Scientist: The target is an MPN domain-containing protein from Leptospirillum: MGLSGSRLLRTEVRLPETLAREILLHCQSVRPEEGCGLVASDSSGEPVAVLSVTNAFHFPVRYQMETREQFDAMKRLRREGWSLWAIFHSHPHSEPAPSPTDIRLAFYPDCYYLIAGLGTDPPVIRCFTIVDGVVSEASLKRVS

The starting binder is an antibody Fv: VH: EVKLQESGPSLVKPSQTLSLTCSVTGDDVLAGIWSWIRQFPGNRLEYMGFVPFFDYTYYNPSLKSRISITRDTSKNQYYLDLNSVTTEDTAVYYCANYDDQYWGQGTTVTVSS VL: DIELTQSPATLSVTPGNSVSISCRASQSLELEKNLNWLFWYQQKSHESPRLLIKYASTLESGIPSRFSGSGSGTDFTLSINSVETEDLAVYFCQQDVEKIKTFGGGTKLEIK

Predicted starting complex, target first:
């Protein structure tokens, strides 16, 4: 897919609290490196799973999902009948907003980009869309 | 270990479609980001385009309406189609992963009547 | 868009001597402080290009330490200390600031 029939990206987005905690736990556990992974949605478009992935990249402003784990995550999406809902990574120290590097590497205009800001206590998750280099923030509501 | 191998015709006539195949081993073609690069006589390299996940595509603007890159996960292959070729499309064609760590050996394509 | 100009186009060197190859970009390749999206490749005759240097100065795994990269912004240099006969190749710089990458015109290193 990934053609003119893009996912309807919304300005208010709901993320189950259990998934939000899973994202933050993974990202905290790999500090000071950037954590990363995927969030899957079911056929109704609701986020249902976090697929955490090892960051294979060691430069300060870029992450790269470990190739085998990324492959396994994509196979799981297909096996479960899931779709890509969001890509997430963390900023252990910097502002939780897309960097120029993050915008450059945003190859998937049809999903959300979640950034976990770990430089505050409590940590935060912000949600963005990145379409043709244009960043818009969506309001993220963590729900129980 | 990831390995890439190009295959396809070595001679194509002007105005035809050039169709090439890249066979990937050691990685799943769905899971990677895959590209095509060509090298003209005289060594100039041109990045043609790439496909990330979920069938998105990014093409060099100089090739825009002529190029198509697709993948077939059942065969673990991805493809280049270049329409309406001219003698200016004569080049060595390489498949490579997006980070350019793994390149195929290249296949020479000559466009000639 | 981003043009890369390499110089010189051809170098001839005696083994054991050192050389430098220049790459100048039409725009800055620094997206973030201290992160330059400039890469160097080696291409030997009848082979595909081989990655040597990442992010202007980081040596790719398995590449001999006689290769090094330096520079930032728009001006970059590939250095080869104590050139060996197997270094006969064409060397390319490449930018990765834009999604569609571009390459420099190449520098042919000849061994005397």
């Amino acid at each position: 897919m990934g053609l003119s029939g893009s996912r309807l990206l919304r300005t208010e987005v709901r993320l189950p609290e259990t998934l939000a905690r899973e994202i933050l736990l993974h990202c905290q556990s790999v500090r000071p490196e950037e954590g990363c992974g995927l969030v899957a949605s079911d056929s109704s478009g609701e986020p249902v799973a976090v697929l955490s992935v090892t960051n294979a990249f060691h430069f300060p402003v870029r992450y790269q999902m470990e190739t085998r784990e990324q492959f396994d995550a994509m196979k799981r999406l297909r096996r479960e009948g899931w779709s890509l809902w969001a890509i997430f990574h963390s900023h252990p120290h910097s502002e939780p907003a897309p960097s120029p590097t993050d915008i450059r590497l945003a190859f998937y205009p049809d999903c959300y980009y979640l950034i976990a800001g770990l430089g505050t206590d409590p940590p935060v998750i912000r949600c963005f869309t990145i379409v043709d280099g244009v960043v818009s923030e969506a309001s993220l509501k963590r729900v129980s | 270990e990831v390995k890439l191998q190009e295959s396809g015709p070595s001679l194509v006539k002007p105005s035809q479609t050039l169709s090439l195949t890249c066979s990937v081993t050691g990685d799943d073609v769905l899971a990677g980001i895959w590209s095509w690069i060509r090298q003209f006589p005289g060594n100039r390299l041109e990045y043609m385009g790439f496909v990330p996940f979920f069938d998105y595509t990014y093409y060099n603007p100089s090739l825009k309406s002529r190029i198509s890159i697709t993948r077939d996960t059942s065969k673990n292959q991805y493809y280049l189609d270049l329409n309406s070729v001219t003698t200016e499309d004569t080049a060595v064609y390489y498949c490579a992963n997006y980070d350019d760590q793994y390149w195929g050996q290249g296949t020479t394509v000559t466009v000639s009547s | 868009d981003i043009e890369l100009t390499q110089s010189p186009a051809t170098l001839s060197v005696t083994p054991g001597n050192s050389v430098s190859i220049s790459c100048r970009a039409s725009q800055s390749l620094e997206l973030e402080k201290n992160l330059n999206w400039l890469f160097w490749y080696q291409q030997k005759s009848h082979e595909s290009p081989r990655l040597l240097i990442k992010y202007a100065s980081t040596l790719e795994s398995g590449i001999p330490s006689r290769f090094s990269g330096s520079g930032s912004g728009t001006d970059f240099t590939l250095s080869i200390n104590s050139v060996e006969t197997e270094d006969l190749a064409v060397y390319f710089c490449q930018q990765d600031v834009e999604k569609i990458k571009t390459f420099g015109g190449g520098t042919k290193l000849e061994i005397k």

Where do they meet?

Colleague: Heavy-chain loops cover the target's Phe107, Tyr108 and a helix bearing Phe71 and Met74, while light-chain loops surround Arg104. H: and L: mark antibody residues, numbered sequentially along each chain; target residues have no prefix. Every structure and outcome here is computed, not measured. Each candidate is compared with the template, the best design so far.

Scientist: Take H:p.Tyr56Leu/L:p.Glu32Ile. The tyrosine rests on Tyr108 and Pro109 and hydrogen-bonds to Asp110; the glutamate touches Pro100 and bonds to Ser99 and Thr101's backbone.

Colleague: It ranks worse, with no reliable pose. Neither replacement side chain can hydrogen-bond, a plausible cost, but their effects can't be separated.

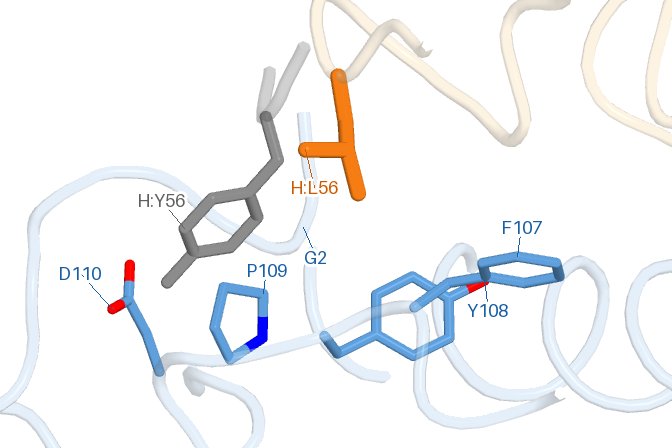
H:p.Tyr56Leu near Tyr108, Pro109 and Asp110, with the old side chain gray, the new orange and the target blue. Dashes in these pictures mark polar contacts in a single prediction; some don't hold up in repeat predictions, and the text doesn't count them.

Scientist: What about H:p.Leu30Ile, where the leucine lies against Arg78?

Colleague: Predicted affinity holds steady, and the template stays. The pose is uncertain, so contacts offer no explanation.

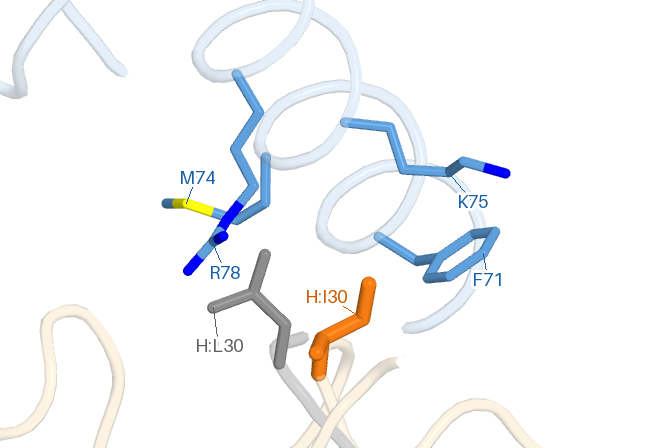
H:p.Leu30Ile laid onto the earlier pose, near Phe71, Met74 and Arg78.

Scientist: And L:p.Glu98Thr? The glutamate bonds to Arg104 through its backbone.

Colleague: This ranks better and becomes the template. Threonine keeps that bond, so the acid appears dispensable, though the contacts don't explain the gain.

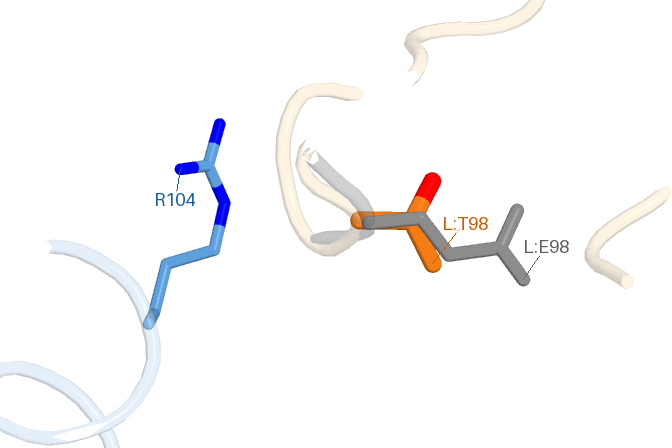
L:p.Glu98Thr beside Arg104.

Scientist: H:p.Ile33His replaces a residue leaning on Phe107. What happens?

Colleague: Predicted affinity rises, and the swap is kept. Histidine still meets Phe107 and adds a hydrogen bond to Tyr108, while L:Trp37 gains contact with Arg104. A flat, polar ring may suit this spot because it can both pack and bond.

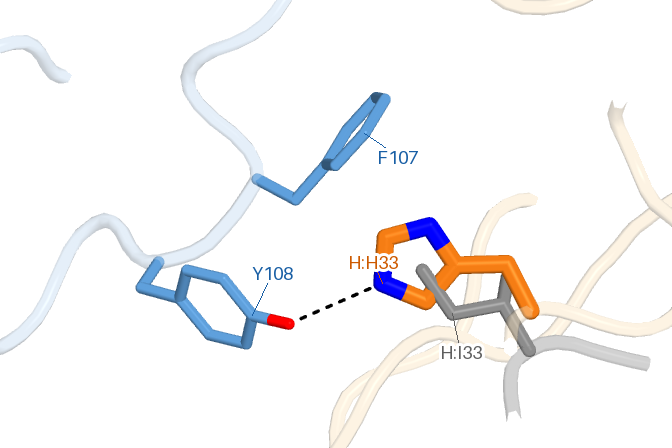
H:p.Ile33His with Phe107 and Tyr108.

Scientist: Then H:p.His33Val/L:p.Lys99Tyr? Besides those histidine contacts, the lysine touches Phe107 and bonds to Arg104's backbone.

Colleague: That candidate ranks far worse and yields no trustworthy pose. Valine cannot make histidine's hydrogen bond, and tyrosine may fit the lysine's space poorly; either or both could be responsible.

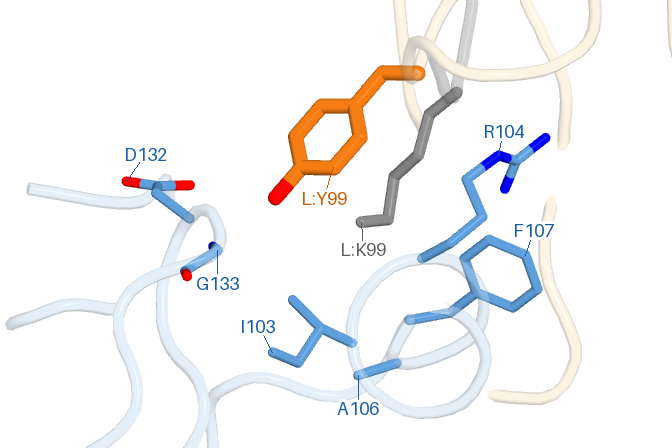
L:p.Lys99Tyr laid onto the earlier pose, near Arg104, Ala106 and Phe107.

Scientist: How about H:p.Leu30Ile/L:p.Asp96Ser? The leucine now touches Phe71, Met74 and Arg78, and the aspartate holds Arg104 by a salt bridge and a backbone bond.

Colleague: The pair ranks better, and both carry forward. Isoleucine touches only Phe71. Serine keeps the backbone bond and replaces the salt bridge with a hydrogen bond, perhaps avoiding the cost of stripping water from a charge. Isoleucine's earlier neutral result points toward serine, but serine is never tested alone.

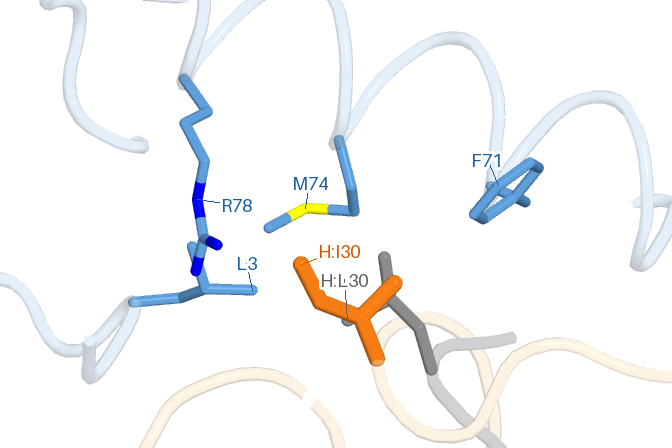
H:p.Leu30Ile near Phe71, Met74 and Arg78.

Scientist: Does H:p.Asp28Glu matter? The aspartate sits against Phe71.

Colleague: The ranking is essentially unchanged, so aspartate stays. Glutamate touches the same ring, and its extra reach finds no new partner.

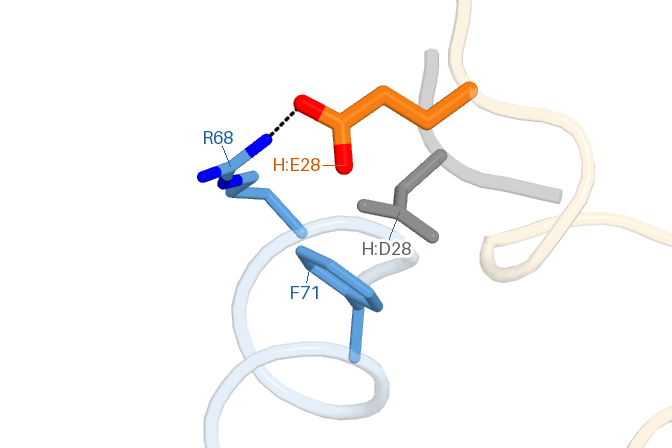
H:p.Asp28Glu near Arg68 and Phe71.

Scientist: And H:p.Tyr58Ile? This tyrosine both contacts Phe107 and bonds to its backbone.

Colleague: Predicted affinity falls. Isoleucine keeps the contact but has no hydroxyl for the bond. H:Phe53 and H:Tyr56 also lose touch with Tyr108, and H:Tyr56 loses a bond to Asp110, suggesting that H:Tyr58 helps seat the whole loop.

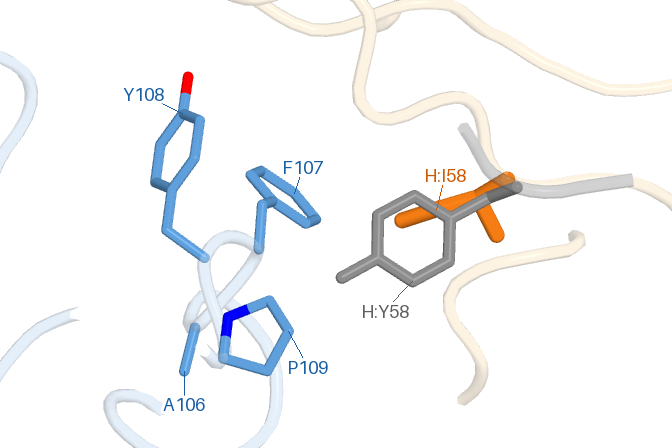
H:p.Tyr58Ile beside Phe107 and Tyr108.

Scientist: Consider H:p.Gly32Glu/H:p.Pro52Leu/H:p.Thr57Ala. The proline touches Phe107 and Tyr108; the other two have no lasting target contact.

Colleague: Together they rank better, giving a new template. Glutamate hydrogen-bonds to Gln70 and Tyr108, leucine keeps proline's partners, and alanine stays clear of the target. H:Phe53 loses its backbone bond to Tyr108 but reaches Phe71, and H:Phe54 reaches Leu77. The new bonds and shifted packing may both help, though no swap is isolated.

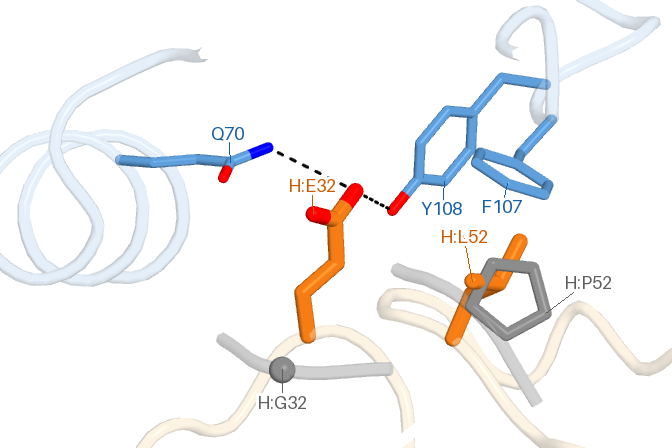
H:p.Pro52Leu and H:p.Gly32Glu with Gln70, Phe107 and Tyr108.

Scientist: What of H:p.Ile30Thr, with the isoleucine now against Thr67?

Colleague: It ranks about level and isn't adopted. Threonine touches Phe71 instead, so this position seems not to need a fully nonpolar side chain.

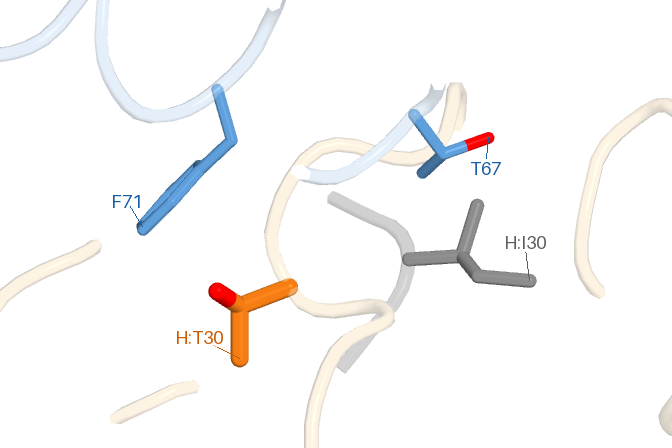
H:p.Ile30Thr near Thr67 and Phe71.

Scientist: And H:p.Leu52Phe, where leucine meets Phe107 and Tyr108?

Colleague: The candidate ranks worse. Phenylalanine meets the same two residues, so the contacts give no clear cause. Its larger, rigid ring may crowd a space that accommodates proline or leucine.

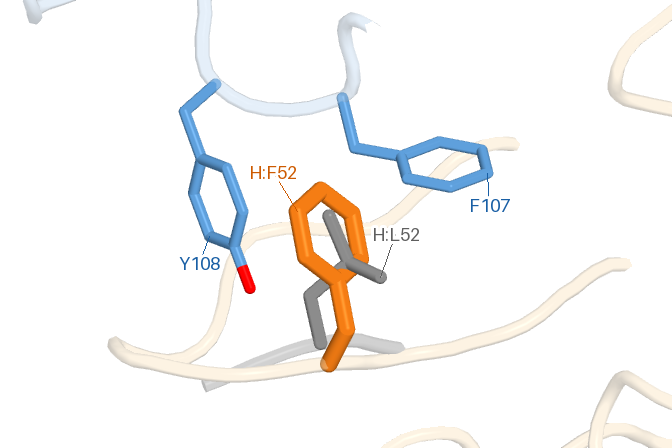
H:p.Leu52Phe against Phe107 and Tyr108.

Scientist: How does H:p.Phe54Arg/H:p.Ala57Phe fare? The phenylalanine lies on Met74 and Leu77, its backbone bonding to Ser4; the alanine has no steady partner.

Colleague: Predicted affinity drops. Arginine only grazes Ser4, Met74, Ser83 and Leu84, while the new phenylalanine touches Gly2 and bonds to it backbone to backbone. Putting a charge on a greasy patch is the likelier cost, although the swaps come together.

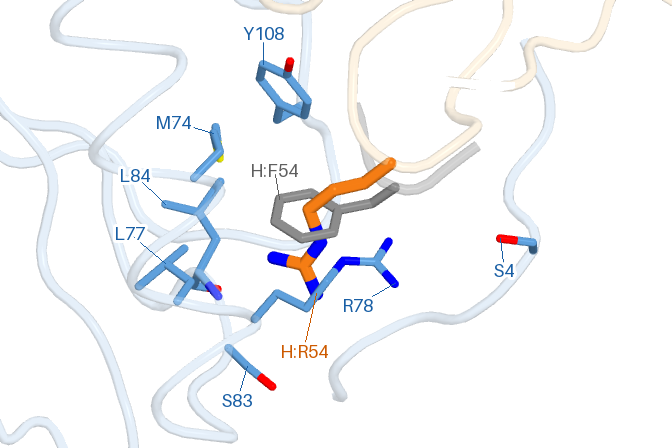
H:p.Phe54Arg near Met74, Leu77 and Leu84.

Scientist: And L:p.Tyr55Phe? The tyrosine rests on Pro60 and Val61.

Colleague: There is no real change in rank, and tyrosine remains. Phenylalanine keeps both contacts, so the ring apparently suffices without the hydroxyl.

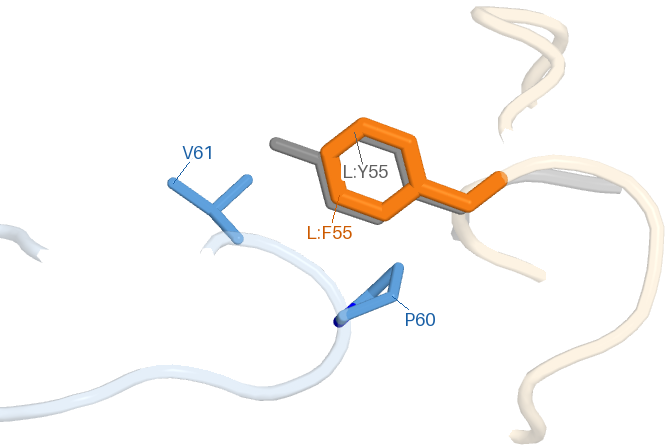
L:p.Tyr55Phe with Pro60 and Val61.

Scientist: What if H:p.Ile30Leu restores leucine where isoleucine touches Thr67?

Colleague: Predicted affinity stays about the same, and the template keeps isoleucine. Leucine touches Thr67, Arg68 and Phe71, so broader contact here need not help.

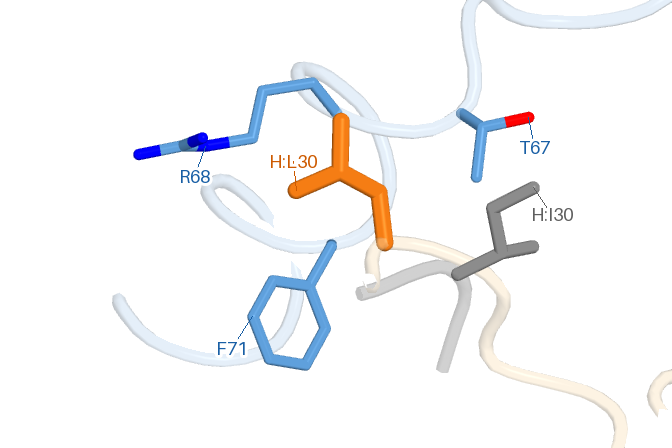
H:p.Ile30Leu near Thr67, Arg68 and Phe71.

Scientist: And H:p.Asp28Arg/H:p.Phe53Val/L:p.Leu31Met? The aspartate now has no stable contact, the phenylalanine spans Phe71, Met74 and Tyr108, and the leucine lies along Arg104.

Colleague: This ranks worse. Arginine finds no steady partner and methionine keeps Arg104, but valine merely brushes Gln70 and Tyr108, and H:Phe54 loses Leu77. Lost aromatic packing is the likeliest cause, though it isn't tested separately.

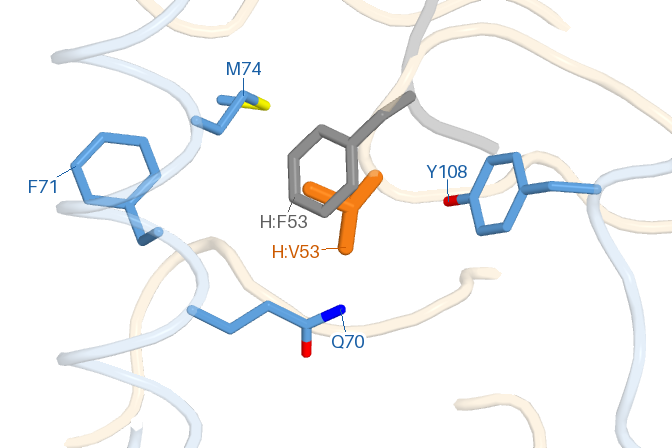
H:p.Phe53Val near Gln70, Phe71, Met74 and Tyr108.

Scientist: Which design comes out best?

Colleague: The one carrying H:p.Leu30Ile/H:p.Gly32Glu/H:p.Ile33His/H:p.Pro52Leu/H:p.Thr57Ala/L:p.Asp96Ser/L:p.Glu98Thr. It ranks far better than the start, with a confidently predicted interface: VH: EVKLQESGPSLVKPSQTLSLTCSVTGDDVIAEHWSWIRQFPGNRLEYMGFVLFFDYAYYNPSLKSRISITRDTSKNQYYLDLNSVTTEDTAVYYCANYDDQYWGQGTTVTVSS VL: DIELTQSPATLSVTPGNSVSISCRASQSLELEKNLNWLFWYQQKSHESPRLLIKYASTLESGIPSRFSGSGSGTDFTLSINSVETEDLAVYFCQQSVTKIKTFGGGTKLEIK

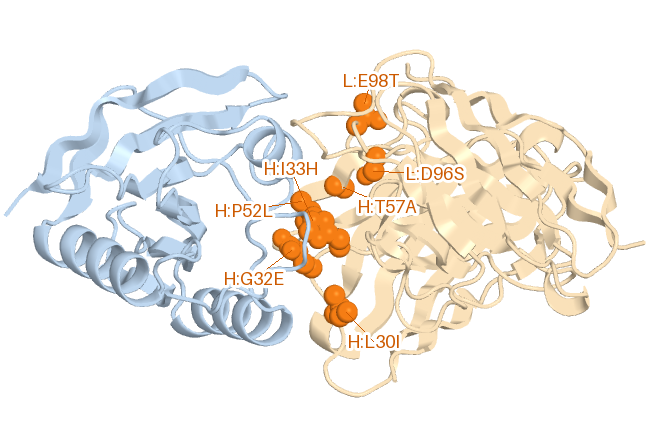
The final complex, target pale blue and binder pale orange, with changed side chains as orange spheres.

Scientist: So what does this target want from a binder?

Colleague: The predictions favor enclosing Phe107 and Tyr108 with side chains that pack and hydrogen-bond. H:Tyr58 and H:His33 have single-swap support, although the histidine's bond to Tyr108 is absent from the final model. H:Glu32 reaching Gln70 and Tyr108, and H:Leu52 against both rings, are favored as part of a group.

Arg104 is held by H:Tyr98, light-chain backbone bonds and L:Ser96, and seems not to need an acid at L:96 or L:98. Combined swaps suggest keeping aromatic H:Phe53 and H:Phe54 over Met74, plus the hydrogen bonds of H:Tyr56, L:Glu32 and L:Lys99. H:30 tolerates leucine, isoleucine or threonine, and L:55 either aromatic tried.

The predictions disfavor a bulky ring at H:52, trading hydrogen-bonding side chains for aliphatic ones around Phe107 and, less certainly, a small residue at H:53 or a charge at H:54.